Scientist: The target is the UPF0250 protein HMPREF9465_00657 from Betaproteobacteria, or possibly one domain of it: MNDNSKPQPDDLTPVMVFPMLNFPIKIMGLNQPEFPVAISELASGHFADFDKGTMTTALSKTGKYLALSIMVNAQSQEQLDNFYRALTAHPMVKVAL

The starting design is an antibody Fv, with its heavy chain (HC) and light chain (LC) each numbered sequentially: VH: QVQLVQSGAEVKKPGASVKVSCKASGYTSTHYSIHWVRQAPGQGLEWIGEFILNILIANYNEKFKSKATMTVDTSTNTAYMELSSLRSEDTAVYYCASLVRNDGAALLGYWGQGTLVTVSS VL: DIQMTQSPSSLSASVGDRVTITCSASSSDGFFYWYQQKPGKAPKLLIYDDTVLESGVPSRFSGSGSGTDYTFTISSLQPEDIATYYCQQYIIGDSTFGQGTKVEIK

Modelled complex:
């Protein structure tokens, strides 16, 4: 019953299976040296085994924005939701995908 | 090629519901979001909300929180928006659009063709 | 909650004229986009990342500005530029379009 293609609200809401290892999250903010540090610290607070070495960075074409990629080991939907809520509330975070 | 193809036009009576679909194709990852935007006849664009595929979270414009419900079927790569308790003021073209991260840029550049929803007695 | 004020609401100009459209936002921290919309069509992205032209967009289109004030310019208006133009600011969880500027040839 993993294929819930029937058009019902409950069946159309994706269900994630945990633990999710090496789960990639992409984050964007202004290009400032505090931004990667802040995101690394935030991730460490939400994921006890977060590896700062998974973070990669890229600049936007104008150099105004930094695009970060991190990998986390997520144990539950609640853990991911809490991290996403923290990202959304963070003044340096402009996009999270 | 990234493409968004929407379901066809709908005519509904006040008080009914409608579910608009947006089939996405051509993506190479789940790091994108599907946005819903409406445009009433002769009016501007209004942002309804976004669904972030990678983490399966919806964010709504406060104006539309009690009106719209966004979902996704990942097995078919199809996004849905259901509008409830339809009123004549809900008559509009409804677009889906996608935001992708590409080379450090956030591009909100792929749009569906729009779905006209008409609410009339 | 982002508020956007776009002006003018409409303008009429001759082929070859410089056209300028402005957007002012209540917040300075979002990504800015400019769109062209022709009747019966979906909006087409012209400018993203505040000032960067999307691939295939003619160089007569440009965007400038920072903070809360942004300007969209058509350096030499062409007949095919007749459309309504919209700005948009986006931050995760919150987005707003400007009211639109209808551009016509006189």
């Amino acid at each position: 019953m993993n294929d819930n293609s029937k058009p019902q609200p409950d069946d159309l809401t994706p269900v994630m299976v945990f633990p999710m290892l090496n789960f990639p999250i992409k984050i964007m903010g202004l290009n400032q040296p505090e931004f990667p540090v802040a995101i690394s610290e935030l991730a460490s607070g939400h994921f006890a085994d977060f590896d700062k070495g998974t973070m990669t960075t890229a600049l936007s074409k104008t150099g105004k924005y930094l695009a970060l990629s991190i990998m986390v080991n997520a144990q539950s939907q609640e853990q991911l939701d809490n991290f996403y809520r923290a990202l959304t509330a963070h003044p340096m975070v402009k996009v999270a995908l | 090629q990234v493409q968004l193809v929407q379901s066809g036009a709908e005519v509904k009576k006040p008080g009914a519901s409608v579910k608009v679909s947006c089939k996405a194709s051509g993506y190479t990852s789940t790091h994108y979001s599907i946005h819903w935007v409406r445009q009433a006849p002769g009016q501007g664009l209004e942002w309804i909300g976004e669904f972030i595929l990678n983490i399966l979270i919806a964010n709504y414009n406060e104006k539309f929180k009690s009106k719209a419900t966004m979902t996704v079927d990942t097995s078919t790569n199809t996004a849905y928006m259901e509008l409830s308790s339809l009123r004549s003021e809900d008559t509009a073209v409804y677009y889906c659009a996608s935001l992708v991260r590409n080379d450090g840029a956030a591009l909100l550049g792929y749009w569906g063709q729009g779905t006209l929803v008409t609410v009339s007695s | 909650d982002i508020q956007m004020t776009q002006s003018p609401s409409s303008l009429s100009a001759s082929v070859g004229d410089r056209v300028t459209i402005t957007c002012s936002a209540s917040s300075s921290d979002g990504f800015f986009y400019w769109y062209q919309q022709k009747p019966g069509k979906a909006p087409k992205l012209l400018i993203y990342d505040d000032t960067v032209l999307e691939s295939g967009v003619p160089s007569r289109f440009s965007g400038s500005g920072s903070g809360t004030d942004y300007t969209f310019t058509i350096s030499s208006l062409q007949p095919e530029d007749i459309a309504t133009y919209y700005c948009q600011q986006y931050i995760i969880g919150d987005s707003t379009f400007g009211q639109g500027t209808k551009v016509e040839i006189k």

How does it sit?

Colleague: Every structure and binding effect here comes from computation, not experiment. The HC loops gather around the target's Phe23, Tyr84 and Leu97, with HC Asn54 hydrogen-bonding to the backbone of target Pro24. HC Arg101 lies near the target's Lys26 and Met28. The LC covers target residues Lys94 to Ala96 and reaches across to Lys64 and Tyr65.

Scientist: What happens with HC Ile55Asn and LC Ile92Pro together?

Colleague: Predicted binding is reduced. HC Asn55 keeps the contact with target Tyr84 but loses Phe23. LC Ile92 shares a backbone hydrogen bond with target Lys94, whereas proline, which has no amide hydrogen, loses that bond along with contacts to Tyr84, Thr88 and Ala96. The pose shifts, and either mutation could be responsible.

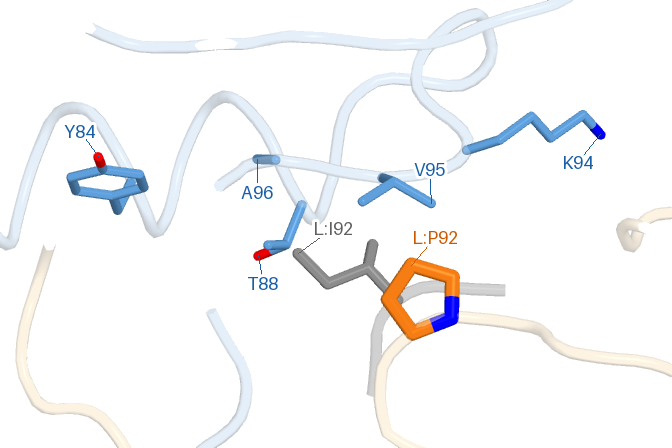
LC Ile92Pro beside target Tyr84, Thr88 and Lys94 to Ala96, with the old side chain gray, the new one orange and the target blue. Throughout, dashed lines are the polar contacts of just the one model drawn; the description keeps to bonds found in a majority of the models.

Scientist: And LC Asp50Ser with LC Tyr90Trp?

Colleague: Predicted binding is greatly reduced. LC Asp50 has a salt bridge to target Lys64 and a hydrogen bond to Tyr65, but serine makes no lasting contact. LC Trp90 still lies against target Val95. HC His31 also loses contacts, so the larger ring may be disturbing the wider fit.

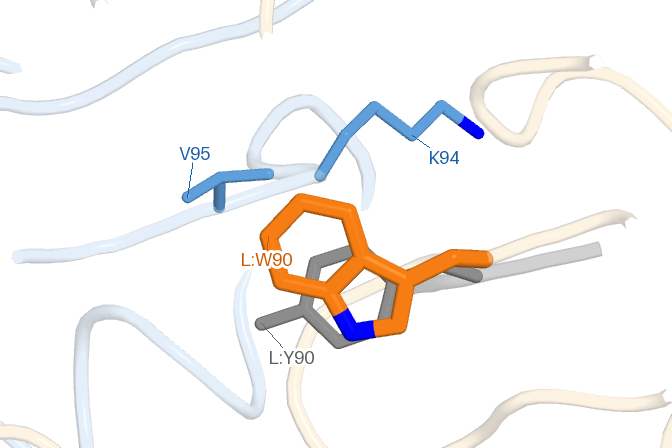
LC Tyr90Trp with target Lys94 and Val95.

Scientist: What about LC Tyr90Phe alone?

Colleague: That leaves predicted binding essentially unchanged. Phenylalanine rests on target Val95 as tyrosine does, which suggests the hydroxyl is dispensable.

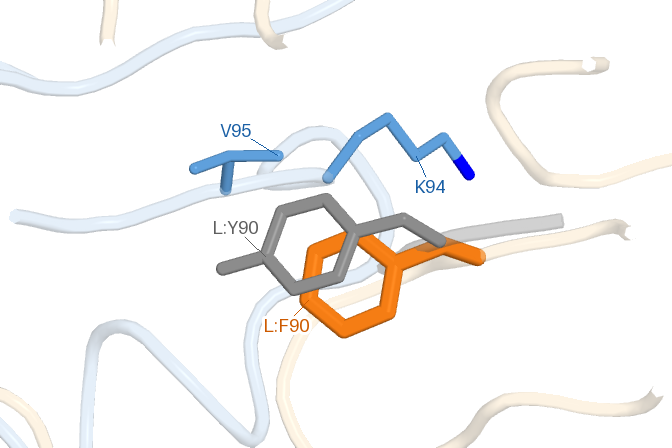
LC Tyr90Phe next to target Lys94 and Val95.

Scientist: How does LC Asp49Leu with LC Ile91Phe fare?

Colleague: Predicted binding is sharply reduced, and the antibody docks differently. LC residue 49 moves from target Tyr65 to Leu97, while LC residue 91 leaves target Lys94 for Ala58 to Ser60 and Ala67. The original arrangement may not accommodate this more hydrophobic pair.

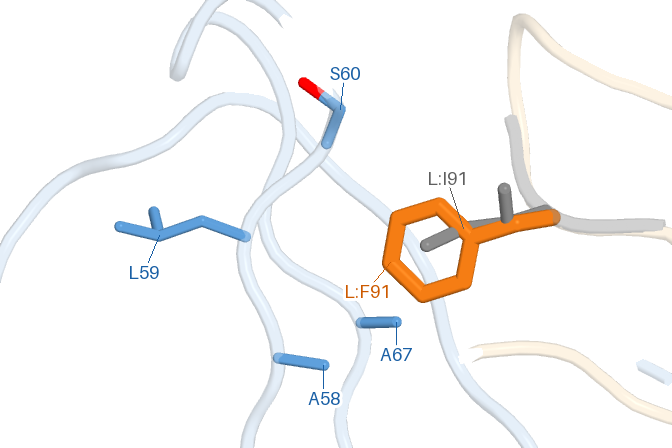
LC Ile91Phe near target Ala58 to Ser60 and Ala67, with the old binder laid onto the new pose.

Scientist: What does HC Ile57Arg do?

Colleague: Predicted binding is improved, and this becomes the working design. Isoleucine lies against target Tyr84, whereas arginine gives that up and sits near the like-charged Arg85, which hardly explains a gain. Elsewhere, LC Asp29 picks up a backbone hydrogen bond to target Lys94, but the cause of the improvement is unclear.

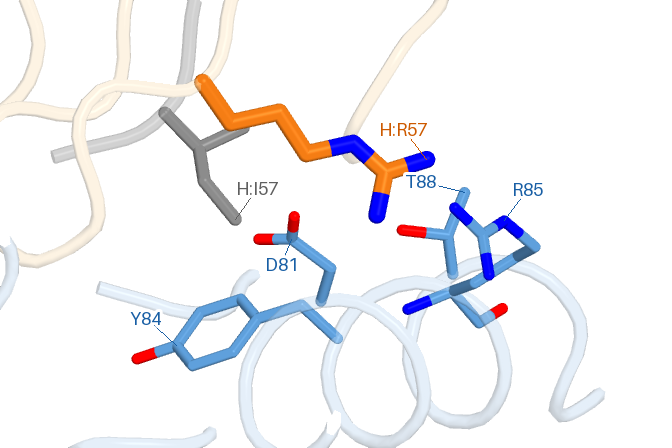
HC Ile57Arg with target Asp81, Tyr84, Arg85 and Thr88.

Scientist: Suppose we add HC Ser33Arg.

Colleague: Then predicted binding is greatly reduced. Serine only grazes target Leu97, while arginine presses against it and hydrogen-bonds to the Ala96 backbone. However, HC Ile52 loses its own contact with that leucine. I infer that a long side chain here crowds its neighbours.

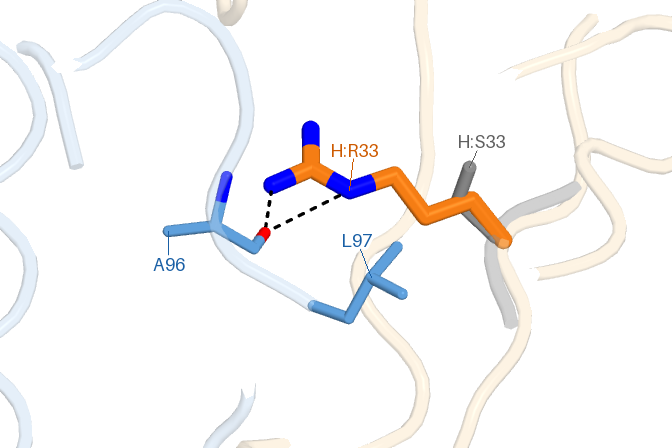
HC Ser33Arg by target Ala96 and Leu97, with the old binder laid onto the new pose.

Scientist: And HC Leu56Val with HC Asp103Thr?

Colleague: The pair reduces predicted binding. HC Leu56 only brushes target Thr13 and Val15 in the working design, while valine settles against Pro14 and Met16. HC residue 103 stays at the margin of the interface, though it loses its charge. LC Asp29 loses its salt bridge to target Lys94, which may contribute, but neither mutation can be singled out.

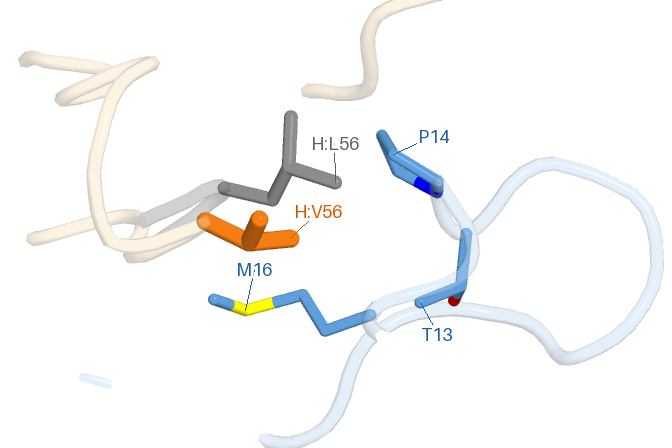
HC Leu56Val near target Thr13, Pro14 and Met16, with the old binder laid onto the new pose.

Scientist: What comes of LC Gly30Met?

Colleague: Predicted binding stays about the same. LC residue 30 goes from skimming target Tyr65 to hydrogen-bonding with it through the backbone. Meanwhile LC Asp50 loses its bond to that tyrosine and LC Asp29 its salt bridge, so gains and losses may cancel.

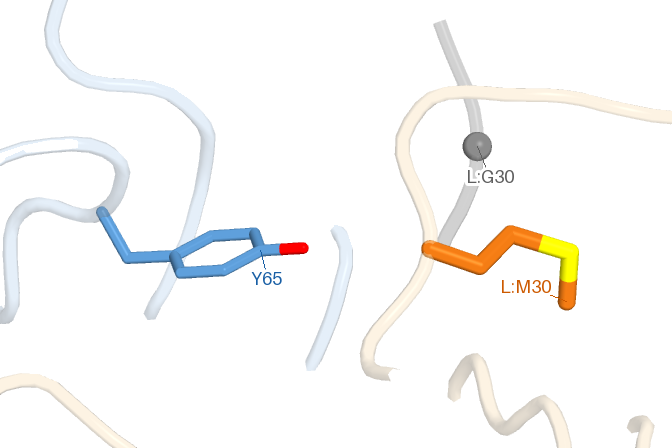
LC Gly30Met beside target Tyr65.

Scientist: How about HC Ser33Met and HC Asn54Ile?

Colleague: Predicted binding is reduced. HC Met33 contacts target Leu97, and once again HC Ile52 loses it. HC Ile54 keeps its contacts with target Phe23 and Leu97, but its hydrocarbon side chain cannot hydrogen-bond to the Pro24 backbone. Crowding and the missing bond are both plausible costs.

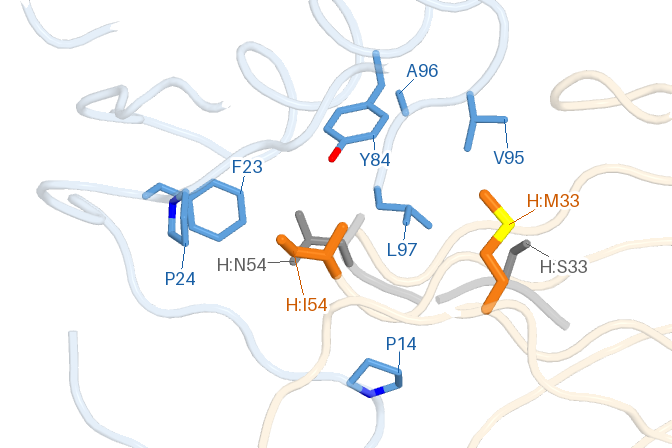
HC Asn54Ile and HC Ser33Met among target Pro14, Phe23, Pro24, Tyr84 and Val95 to Leu97.

Scientist: What about LC Asp50Glu?

Colleague: Predicted binding is practically unchanged. The longer acid keeps both the salt bridge to target Lys64 and the hydrogen bond to Tyr65, so the site seems to accept either length.

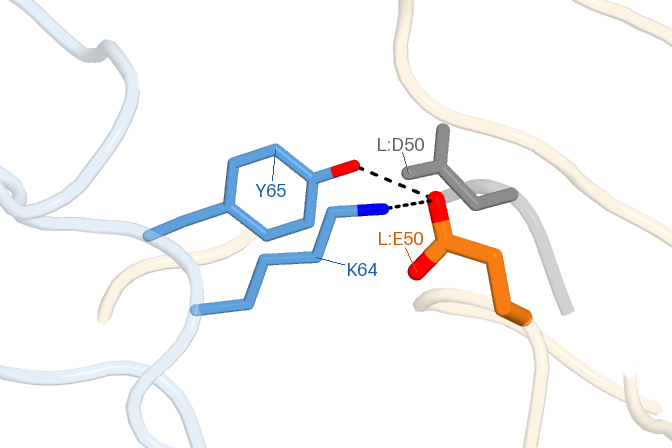
LC Asp50Glu with target Lys64 and Tyr65.

Scientist: And HC Ala106Phe together with LC Ile91Trp?

Colleague: Predicted binding is strongly reduced. HC Phe106 covers target Met28, Val95 and Leu97, where alanine makes little contact, and LC Trp91 stays on target Lys94. But HC Leu99 loses target Leu97, and HC Arg101 loses its packing against Lys26 and Met28. The added bulk probably displaces existing contacts.

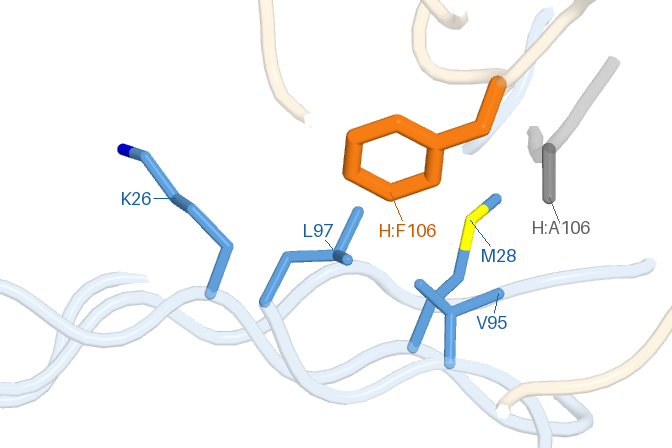
HC Ala106Phe with target Lys26, Met28, Val95 and Leu97.

Scientist: What happens with HC Asn54Trp and HC Leu99Tyr?

Colleague: They greatly reduce predicted binding. Both original residues touch target Leu97, so two larger rings might overfill that area. That is tentative, because this design yields no reliable pose from which to read contacts.

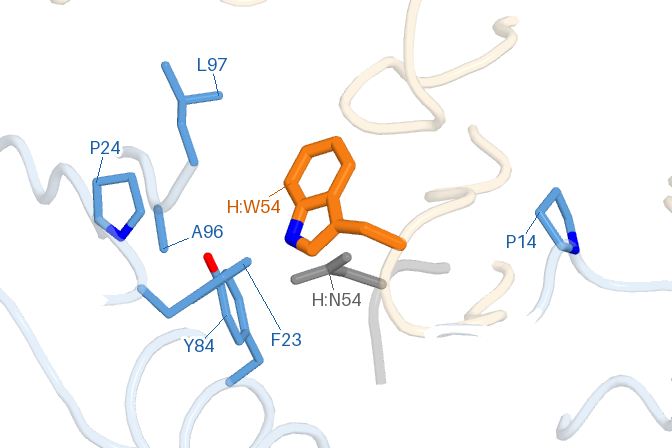
HC Asn54Trp with target Pro14, Phe23, Pro24, Tyr84, Ala96 and Leu97.

Scientist: How do HC Arg101Leu and LC Asp50Leu do?

Colleague: Predicted binding is improved, and both join the working design. HC Arg101 holds a positive charge near target Lys26. Leucine removes that likely repulsion and, though it gives up a hydrogen bond to Ser69, lies against Lys26, Val95 and Leu97. LC Leu50 trades its polar bonds for simple packing on target Lys64, so that salt bridge appears dispensable. The mutations arrive together, so neither gets sole credit.

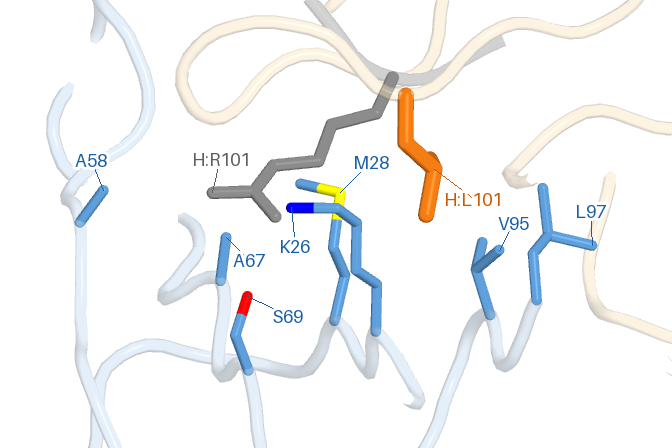
HC Arg101Leu among target Lys26, Met28, Ala58, Ala67, Ser69, Val95 and Leu97.

Scientist: From there, what about HC Asn54Trp with HC Leu101Gln?

Colleague: Predicted binding is roughly unchanged. HC Trp54 reaches a hydrophobic patch that includes target Phe23, Ile25, Leu80, Tyr84 and Leu87, and it hydrogen-bonds to the backbone of Ala96 instead of Pro24. HC Gln101 touches Met28 in place of leucine's broader contacts. The effects may offset each other, and tryptophan evidently can fit in this setting.

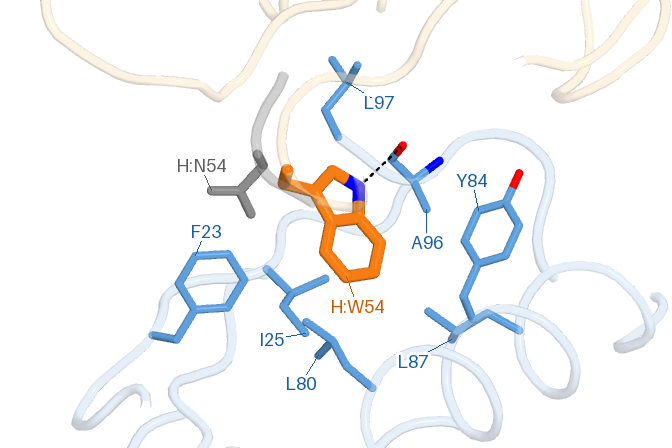
HC Asn54Trp among target Phe23, Ile25, Leu80, Tyr84, Leu87, Ala96 and Leu97.

Scientist: And HC Asn54Gln with HC Gly104Glu?

Colleague: This pair improves predicted binding and is carried into the working design. HC Gln54 preserves asparagine's contacts, including the bond to target Pro24. HC residue 104, only loosely in contact as glycine, now shares a backbone hydrogen bond with target Lys61. HC Asp103 also gains a salt bridge to target Lys26. A better-seated loop could explain the gain, although neither mutation is isolated.

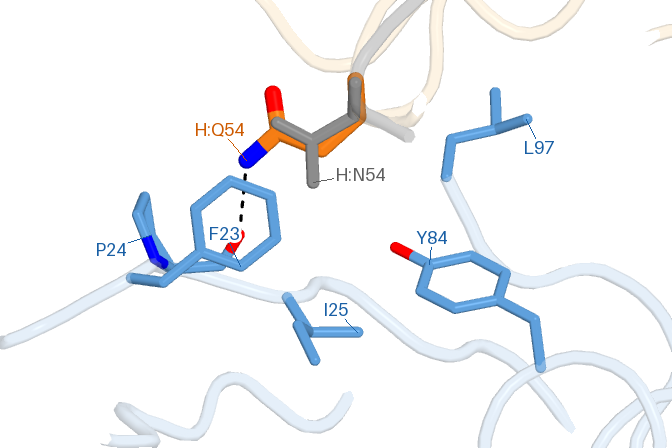
HC Asn54Gln with target Phe23 to Ile25, Tyr84 and Leu97.

Scientist: What does HC Gln54Val do?

Colleague: It reduces predicted binding. Valine touches target Phe23, Tyr84 and Leu97 but loses the hydrogen bond to the Pro24 backbone. With only this residue changed, the result suggests that a small hydrophobic side chain cannot make up for that bond.

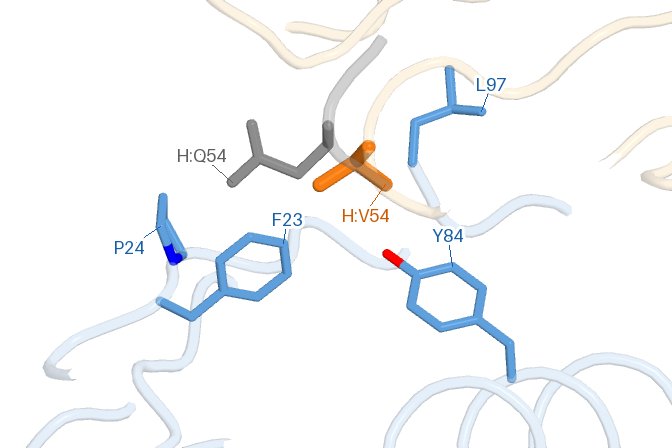
HC Gln54Val with target Phe23, Pro24, Tyr84 and Leu97.

Scientist: And HC Gln54Arg?

Colleague: Predicted binding is more or less unchanged. Arginine keeps the bond to target Pro24 and still lies along Phe23 and Leu97. Donating a hydrogen bond seems to matter more here than charge does.

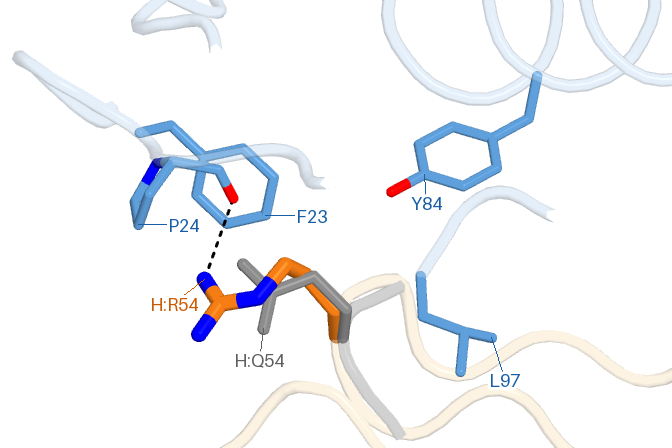
HC Gln54Arg beside target Phe23, Pro24, Tyr84 and Leu97.

Scientist: What about HC Ser33Ile with HC Leu56Val?

Colleague: Predicted binding is greatly reduced. HC Ile33 touches target Leu97, as serine now does, but nearby HC His31 loses its hold on Ile25 and the Leu97 backbone. HC Val56 hardly reaches target Met16, which leucine contacts. Crowding at HC position 33 would fit the earlier designs, though the valine may share the blame.

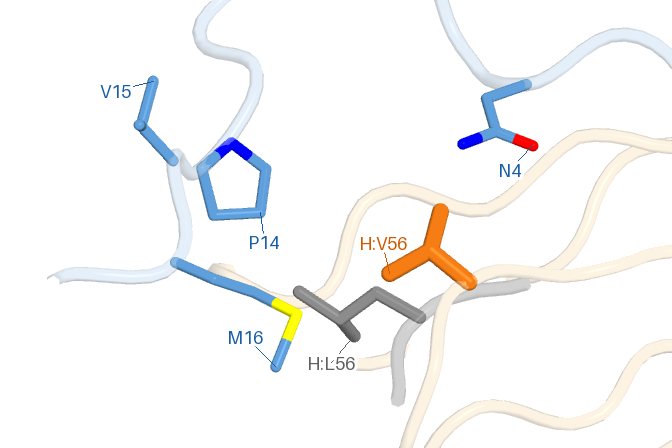
HC Leu56Val near target Asn4 and Pro14 to Met16.

Scientist: Which design comes out best overall?

Colleague: The one carrying HC Asn54Gln, Ile57Arg, Arg101Leu and Gly104Glu, plus LC Asp50Leu. Its predicted binding is greatly improved over the start, and its interface is modelled with confidence. In it, HC Arg57 forms a salt bridge with target Asp81.

Its sequence is: VH: QVQLVQSGAEVKKPGASVKVSCKASGYTSTHYSIHWVRQAPGQGLEWIGEFILQILRANYNEKFKSKATMTVDTSTNTAYMELSSLRSEDTAVYYCASLVLNDEAALLGYWGQGTLVTVSS VL: DIQMTQSPSSLSASVGDRVTITCSASSSDGFFYWYQQKPGKAPKLLIYDLTVLESGVPSRFSGSGSGTDYTFTISSLQPEDIATYYCQQYIIGDSTFGQGTKVEIK

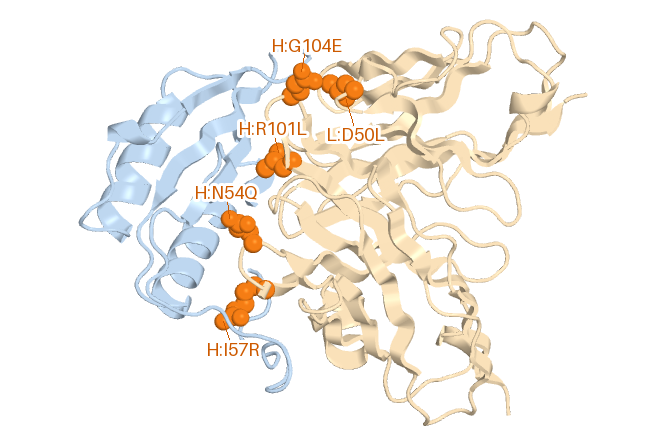
The whole final complex, with the target pale blue, the binder pale orange and the side chains that differ from the start as orange spheres.

Scientist: So what does this target want from a binder?

Colleague: The predictions favor hydrophobic cover over the target's Phe23, Met28, Val95 and Leu97, held in place by hydrogen bonds to its backbone. HC position 54 does best with a side chain that can donate such a bond, like glutamine or arginine. Near target Lys26, the favored arrangement is leucine at HC 101 with acidic residues at HC 103 and 104, and arginine suits HC 57. The best design also keeps isoleucine at HC 55 and LC 92, the latter bonded to the backbone of target Lys94. LC 90 takes tyrosine or phenylalanine, and LC 50 need not be charged.

The predictions argue against enlarging HC Ser33 or putting valine or isoleucine at HC 54. Designs with valine at HC 56, proline at LC 92 or larger rings at HC 99, HC 106, LC 90 or LC 91 also have reduced predicted binding, though each of those comes paired with another mutation. Throughout, a new contact is worth judging by what it displaces.